# Tuning a minibinder against a Neoroseomonas DUF2188 protein

The target is a DUF2188 domain-containing protein from Neoroseomonas: MPDGSASPPLYWTRDAHGWIAPCGEEGQGEARVLGYSNGWAWIVDMLPGTDEAVITAGRAHASLDEAKRLAEQQVAAWPVPIDGARQL

The starting design is an 84-residue minibinder: SEIEYEIRFSFKDGTFRSIRVRLAEESDGVRATFIFRVDGEIESERARILFEDGQLSLIVNRNLAPDVREFIKFAAVVLLDRLQ

Structure prediction before any mutation:
């Protein structure tokens, strides 16, 4: 199916260490992309200001655009728990 | 058993931070204790680690001050590299 990648784009802006975008329904979450080592890292934080922090990170080695795409996919998958045992 | 690392995160602009991390196995997973220096003071924070499908999640059951949350984000990236 050609429409299987329907993650909405985020509004990325530059900051001191890379790129940042608000995310989540009211824009309260934060997605980031950093230059790191031989590539890029992305970070997603959907719960700022709550009694819980769940911070997810991954790598992208090919390009800045890939890192942004992966962060957008993580945002779109929220709040899907990490598989295997409904662990939180 | 516990393992302790000192981890250095280097940004592309040449700046860096050092983060000391203590990893301990527990009955319900792996716990990380992050030890920072912020404005000359030693700070620490505990998190549970989930690592799956090349992604690392850190889970902290408390509201974090913004500067602590910032350090934890960078620590997650470095830990992800170490655990791959």
């Amino acid at each position: 199916m050609p429409d299987g990648s329907a993650s909405p784009p985020l509004y990325w802006t530059r900051d001191a260490h890379g790129w940042i975008a608000p995310c989540g329904e009211e824009g309260q979450g934060e997605a980031r992309v950093l230059g790191y080592s031989n590539g890029w890292a992305w970070i997603v934080d959907m719960l700022p200001g709550t009694d819980e922090a769940v911070i997810t990170a991954g790598r992208a080695h090919a390009s800045l655009d890939e890192a942004k795409r992966l962060a957008e996919q993580q945002v779109a998958a929220w709040p899907v728990p990490i598989d295997g045992a409904r662990q939180l | 058993s516990e393992i302790e690392y000192e981890i250095r995160f280097s940004f592309k602009d040449g700046t860096f931070r050092s983060i000391r991390v203590r990893l301990a196995e527990e009955s319900d997973g792996v716990r990380a204790t992050f030890i920072f220096r912020v404005d000359g003071e030693i700070e620490s924070e505990r998190a549970r680690i989930l690592f799956e499908d090349g992604q690392l999640s850190l889970i902290v059951n408390r509201n974090l001050a913004p500067d602590v949350r910032e350090f934890i984000k960078f620590a997650a990236v470095v830990l992800l590299d170490r655990l791959q």

The site is a sheet with an exposed edge. The binder's fifth strand pairs with the backbone of target Ala53, Ile55 and Ala57. Its helix covers a hydrophobic patch including target Tyr36, Ala41 and Ile43, bordered by the charged Glu30, Arg32, Asp45 and Arg59.

All structures here are computer models, and the effects on binding are predicted from them, not measured. Each mutant is compared with the parent, the best design so far. Residues belong to the binder unless marked as the target's.

## F11L + L58E

Phe11 rests against target His17, while Leu58 pairs with the backbone of target Ile55. What do leucine and glutamate do here?

Prediction: The pair is expected to reduce affinity sharply, and no reliable binding arrangement emerges. A charge within the pairing strand may be costly, though Phe11 also loses its ring.

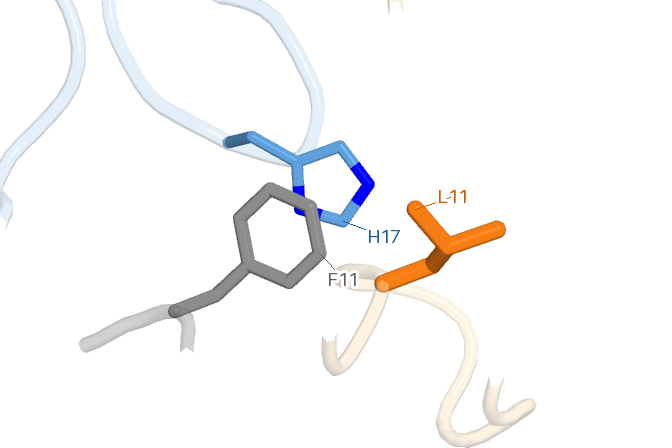
F11L overlaid on the parent near target His17, with the old side chain gray, the new one orange and the target blue. The close-ups each come from a single predicted structure, whose polar contacts are dashed; the text follows the consensus of the predictions, so the two can differ.

## D13Y + L58W

Asp13 has no lasting target contact, and Leu58 sits opposite target Ile55. How do two aromatics fare?

Prediction: They are predicted to diminish binding greatly, leaving the binder's placement uncertain. Tryptophan may be too bulky for the strand junction.

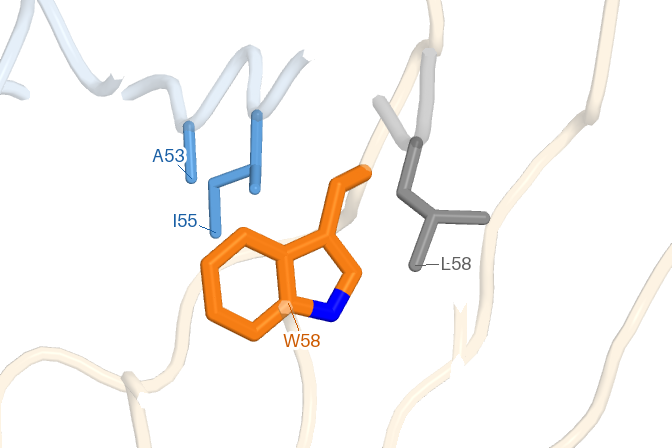
L58W overlaid on the parent, beside target Ala53 and Ile55.

## R62Y + L80E

Loop residue Arg62 makes a backbone hydrogen bond with target Asp51, and helix residue Leu80 covers target Ala57, Gly58 and Arg59. What follows from swapping both?

Prediction: Expected affinity falls steeply, with no convincing complex. Glutamate could attract target Arg59, but probably replaces leucine's nonpolar packing poorly.

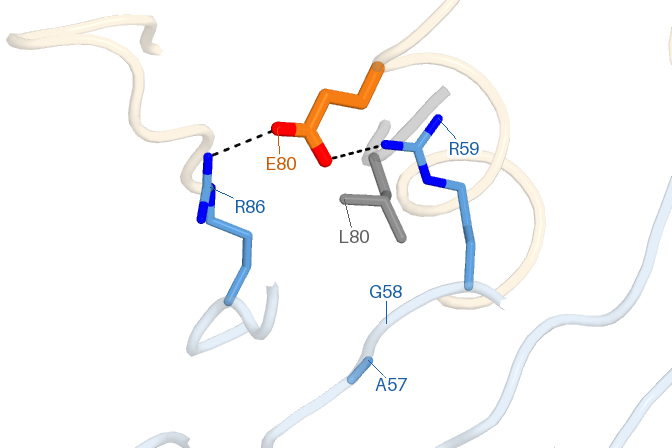
L80E with target Ala57, Gly58, Arg59 and Arg86.

## N61L + R62L

Asn61 grazes target Asp51 and Glu52, next to Arg62's backbone bond. What if both become leucine?

Prediction: This mutant is predicted to diminish binding severely and cannot be placed with confidence. Greasy side chains plausibly suit this acidic target loop poorly.

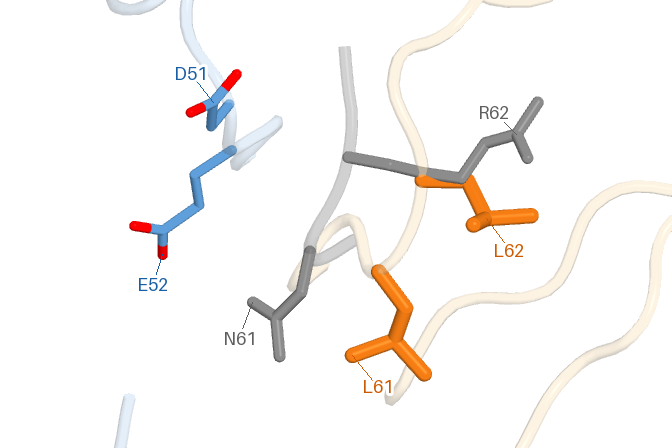
N61L and R62L overlaid on the parent, near target Asp51 and Glu52.

## Q55M + S57H

On the pairing strand, Gln55 touches target Trp42 and Ser57 hydrogen-bonds to target Thr56. How do methionine and histidine compare?

Prediction: Together they are predicted to boost binding, and both carry forward. Met55 contacts target Trp42 and Thr56, while His57 keeps the hydrogen bond and leans on target Thr56 and Val80. The added packing seems to outweigh packing lost at target Gln87 and Leu88.

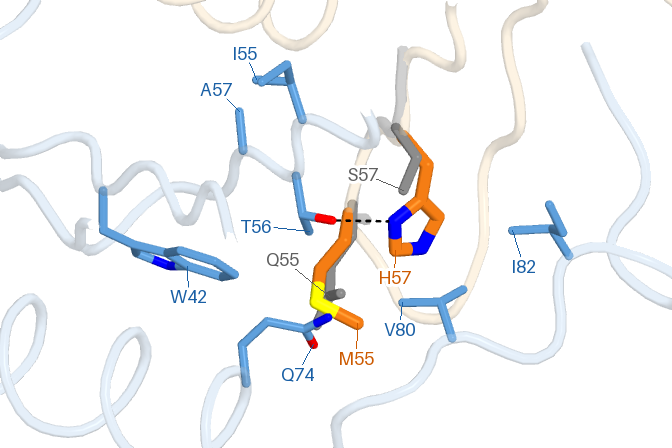
Q55M and S57H among target Trp42, Thr56 and Val80.

## L58W + L83F

Leu58 pairs with target Ile55, while Leu83, at the helix end, has no regular partner. Is there room for larger rings?

Prediction: The mutations are expected to reduce affinity. Trp58 keeps the backbone bond, but neither ring adds a contact. Both mutants containing Trp58 lose ground, suggesting that its bulk is unwelcome.

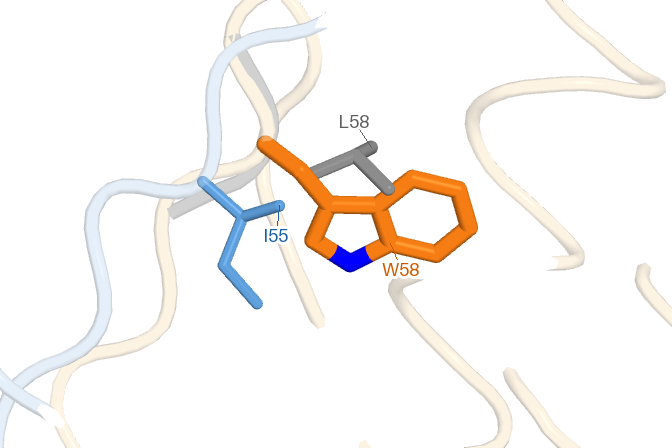
L58W beside target Ile55.

## E25S + H57S + I59E + V60I

His57 contacts target Thr56 and Val80, Ile59 lies against target Val54 and Ile82, and Val60 pairs with target Ala53. Glu25 makes no consistent contact. What happens when all four change?

Prediction: Modelled binding drops drastically, without a dependable pose. Glutamate beside two hydrophobic target residues is one suspect, but the mutations cannot be separated.

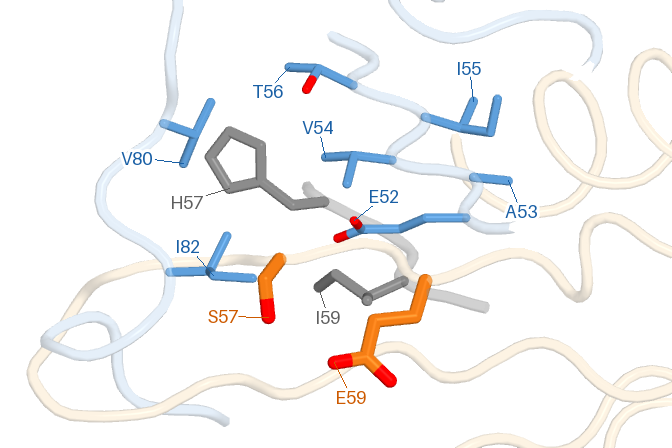
H57S and I59E overlaid on the parent, near target Val54, Thr56, Val80 and Ile82.

## R62D + K73F

Arg62 bonds to the backbone of target Asp51. Lys73 forms salt bridges with target Glu30 and Asp45 and lies across target Ile43 and Ile55. What does replacing both positive charges do?

Prediction: It is expected to reduce affinity greatly, and the docking becomes uncertain. Phenylalanine cannot form those salt bridges, and Asp62 may repel the target's acidic loop.

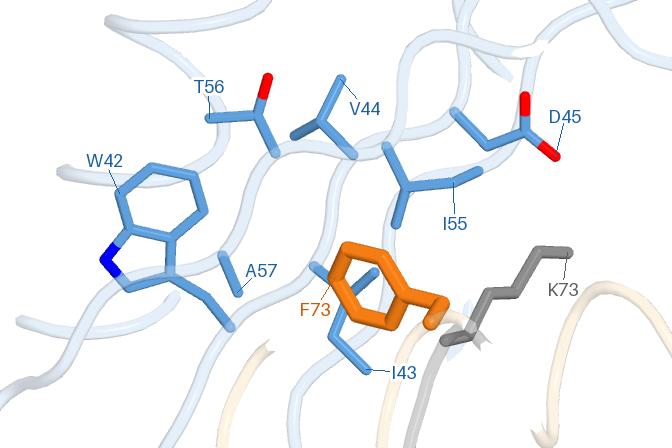
K73F overlaid on the parent, by target Ile43, Asp45 and Ile55.

## L56Y + V78L

Leu56 pairs with target Ala57, and Val78 touches target Tyr36 from the helix. How does the interface respond to enlarging both?

Prediction: The change is predicted to diminish binding heavily. No trustworthy complex forms, so crowding between strand, helix and target is only a guess.

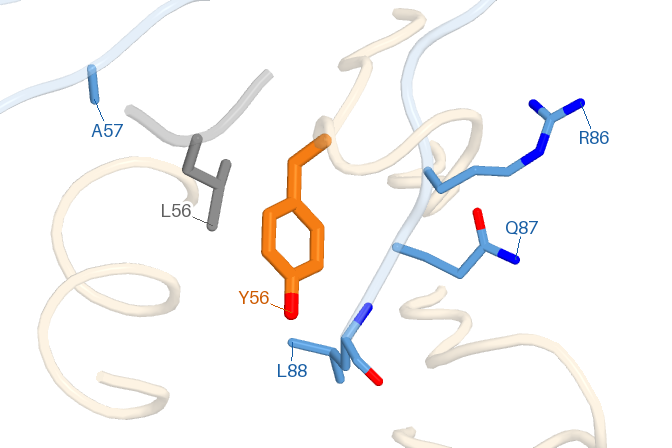
L56Y overlaid on the parent, with target Ala57, Arg86, Gln87 and Leu88.

## G29H + I59S

Gly29 sits in a loop outside the interface, while Ile59 touches target Val54 and Ile82. What do histidine and serine change?

Prediction: Expected affinity is about the same, so the parent stays. His29 finds no partner, and Ser59 retains only target Ile82. A large hydrophobic side chain appears optional at 59.

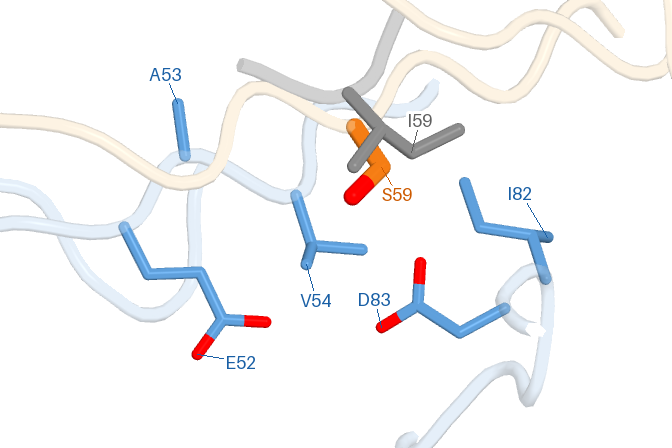
I59S near target Val54 and Ile82.

## F11Y + D28Q + L56I + H57I

Phe11 meets target His17, Leu56 pairs with target Ala57, and His57 hydrogen-bonds to target Thr56. Asp28 has no stable contact. Where does this combination land?

Prediction: Computed binding is essentially unchanged, and the parent is kept. Ile56 adds packing on target Ala57, and Ile57 touches target Thr56, Val80 and Ile82 without the hydrogen bond. Tyr11 loses its contact, so gains and losses may cancel.

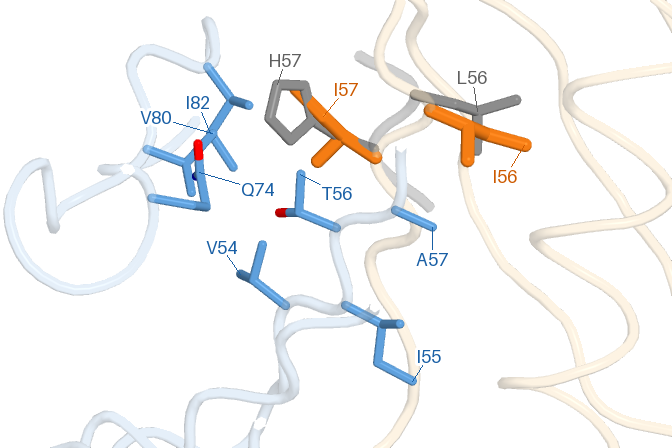
L56I and H57I with target Thr56, Ala57, Val80 and Ile82.

## F51V + V77P

Phe51, on the fourth strand, does not engage the target. Val77 faces target Tyr36, Ala41 and Ile43 from the helix. What comes of valine and proline here?

Prediction: The pair is expected to enhance affinity and joins the parent. Pro77 keeps those contacts and adds target Ala57. On the first strand, Phe9 now meets target Tyr36 and Ser10 hydrogen-bonds to target Ser37, although Leu80 and Asp81 lose some packing. Proline usually disturbs helices, but here it may adjust the fit. Val51 could also contribute indirectly.

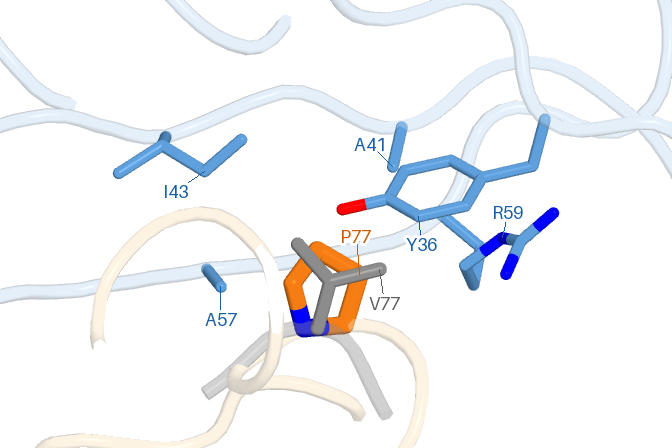
V77P among target Tyr36, Ala41, Ile43 and Ala57.

## N61V + R69H + E70A + A76I

Arg69 forms a salt bridge with target Asp45 and bonds to the backbone of target Leu47. Glu70 pairs with target Arg32, while Asn61 and Ala76 only brush the target. What if all four are replaced?

Prediction: The set is predicted to diminish binding sharply, with no clear docking position. Removing two salt bridges is a likely cause.

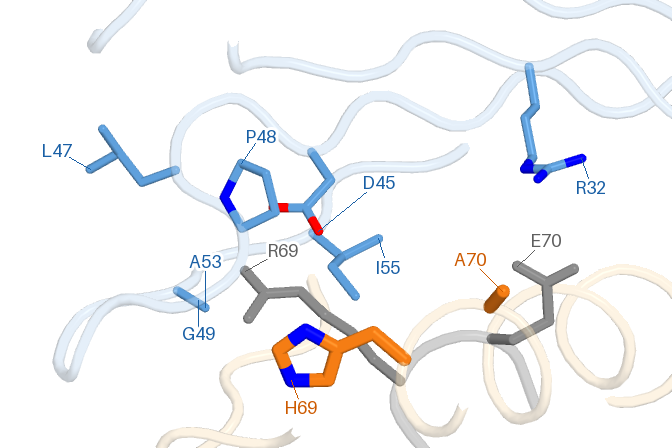
R69H and E70A with target Arg32, Asp45 and Leu47.

## F11S + R48W

Phe11 now spans target His17, Leu34, Gly35 and Tyr36, and Arg48 touches target Leu88. What results from shrinking one and making the other aromatic?

Prediction: This is expected to reduce affinity. Neither new residue holds a contact, and Phe9 and Ser10 let go of target Tyr36 and Ser37. The Phe11 ring may help anchor the first strand.

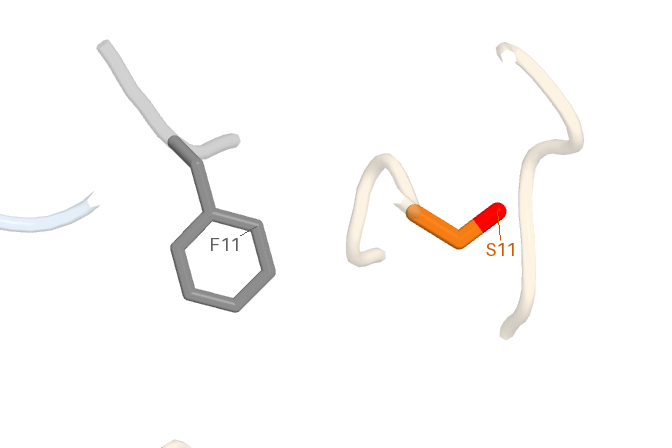
F11S, with the parent binder overlaid on the mutant's pose.

## L56F + R69V

Leu56 pairs with target Ala57, and Arg69 reaches target Asp45, Leu47, Pro48 and Ala53. How do phenylalanine and valine perform?

Prediction: They are predicted to diminish binding greatly. The binder shifts, Phe56 loses the backbone bond, and Val69 holds nothing. Arg62 takes over the bonds to target Asp45 and Leu47, apparently without making up the loss.

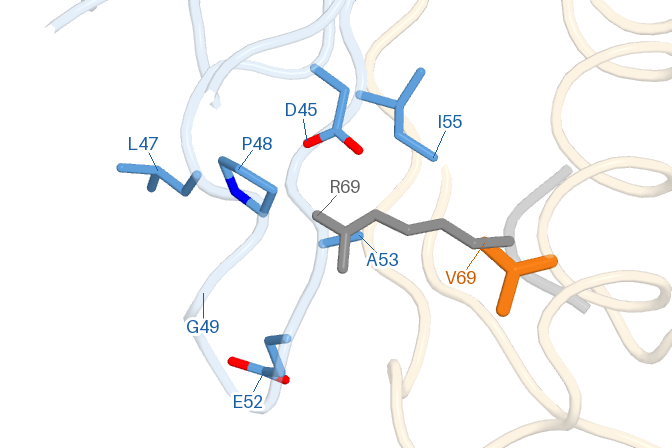
R69V near target Asp45, Leu47, Pro48 and Ala53.

## E41R + L50V + L56I + F74V

Glu41 and Leu50 currently lack firm contacts, and Leu56 pairs with target Ala57. Phe74 touches target His17 and Leu34 and makes a backbone hydrogen bond to target Tyr36. What do these four swaps bring?

Prediction: The combination is predicted to boost binding and becomes the parent. Val50 reaches target Ile82, Ile56 adds packing on target Ala57, and Leu64 meets target Ala53. Val74 keeps only the backbone bond, and Arg41 stays unengaged. Closer packing along the sheet edge may explain the gain, though no mutation is isolated.

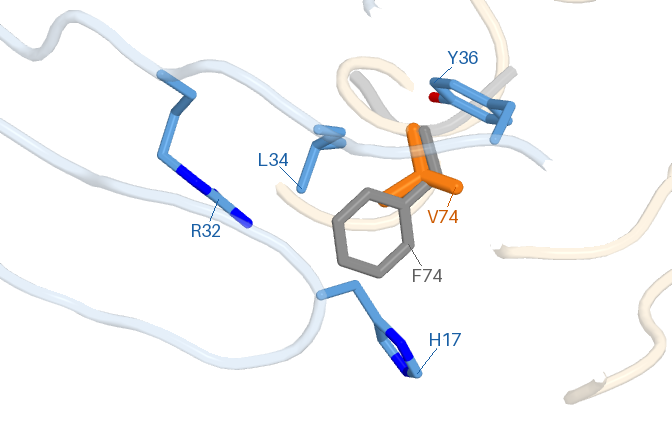
F74V with target His17, Arg32, Leu34 and Tyr36.

## M55L + V74I

Met55 rests on target Trp42, and the Val74 backbone bonds to target Tyr36. Do conservative swaps matter?

Prediction: Expected affinity holds level, and the parent remains. Both contacts persist and Phe11 regains target Leu34, so these similar side chains seem interchangeable.

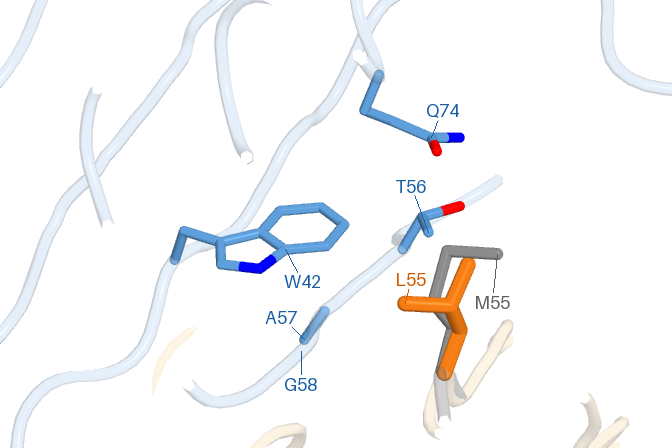
M55L beside target Trp42 and Thr56.

## K12G + I56L

Loop residue Lys12 pairs with the backbone of target Gly35 and touches target Trp40. Ile56 bonds to and packs against target Ala57. What do glycine and a return to leucine do?

Prediction: They are expected to reduce affinity severely. Gly12 merely skims target Ala16, Phe9 and Ser10 lose their contacts, and Leu56 keeps only its backbone bond. Earlier parents carried Leu56, so glycine loosening the first strand is the likelier cause.

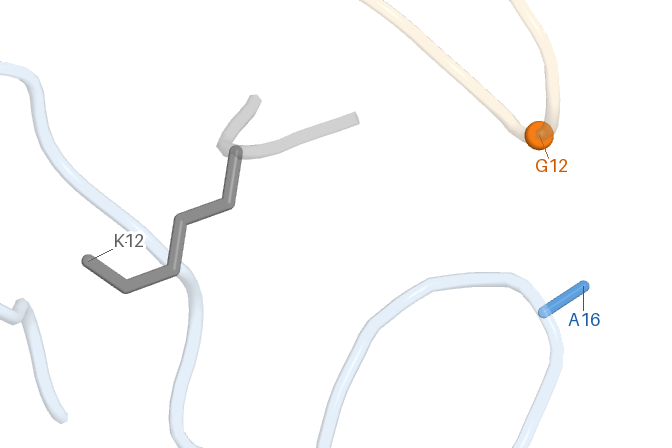
K12G near target Ala16, with the parent overlaid on the mutant's pose.

## M55Q + V74Y

Met55 contacts target Trp42, while Val74 offers its backbone to target Tyr36. What about glutamine and tyrosine?

Prediction: Modelled binding is comparable, and neither mutation is kept. Gln55 still touches target Trp42, and Tyr74 adds target His17 and Leu34. The contacts do not explain why the extra packing brings no gain.

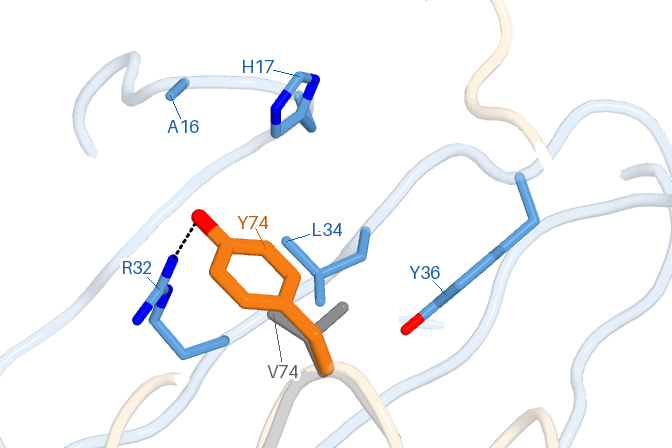
V74Y with target His17, Leu34 and Tyr36.

## The final design

The best design overall carries E41R + L50V + F51V + Q55M + L56I + S57H + F74V + V77P: SEIEYEIRFSFKDGTFRSIRVRLAEESDGVRATFIFRVDGRIESERARIVVEDGMIHLIVNRNLAPDVREFIKVAAPVLLDRLQ

It is predicted to bind far better than the starting design, through a confidently modelled interface.

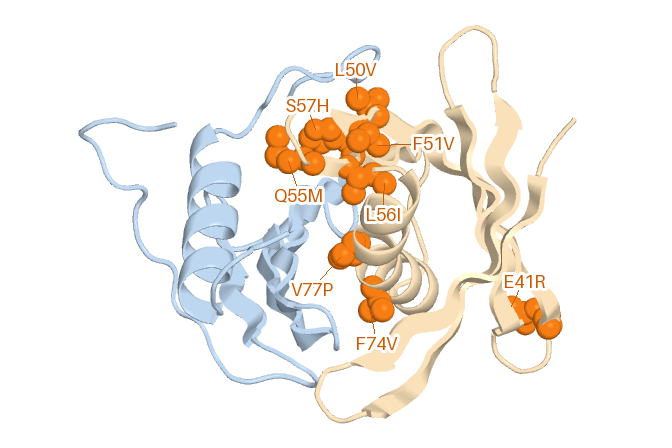
The final complex, with the target pale blue, the binder pale orange and the mutated side chains as orange spheres.

## What this target wants

The predictions favor backbone pairing in two places: binder positions 56, 58, 60 and 62 along target Ala57 to Asp51, and Ser10 and Lys12 against target Ser37 and Gly35. Aliphatic Ile56 and Leu58 suit the first stretch, and Phe11 appears to support the second.

On the helix, they favor compact nonpolar residues at 77 and 78 over target Tyr36, with Leu80 nearby. Long, positive Arg69 and Lys73 complement the acidic patch around target Asp45, while Glu70 and Asp81 meet target Arg32 and Arg59. Positions 55, 57, 59 and 74 allow more variety.

Because the mutations came in groups, the cautions are inferences: avoid aromatics at 56 and 58, acids at 58, 59 and 80, stripping the side chains from 11 or 12, and removing the positive charges at 62, 69 and 73.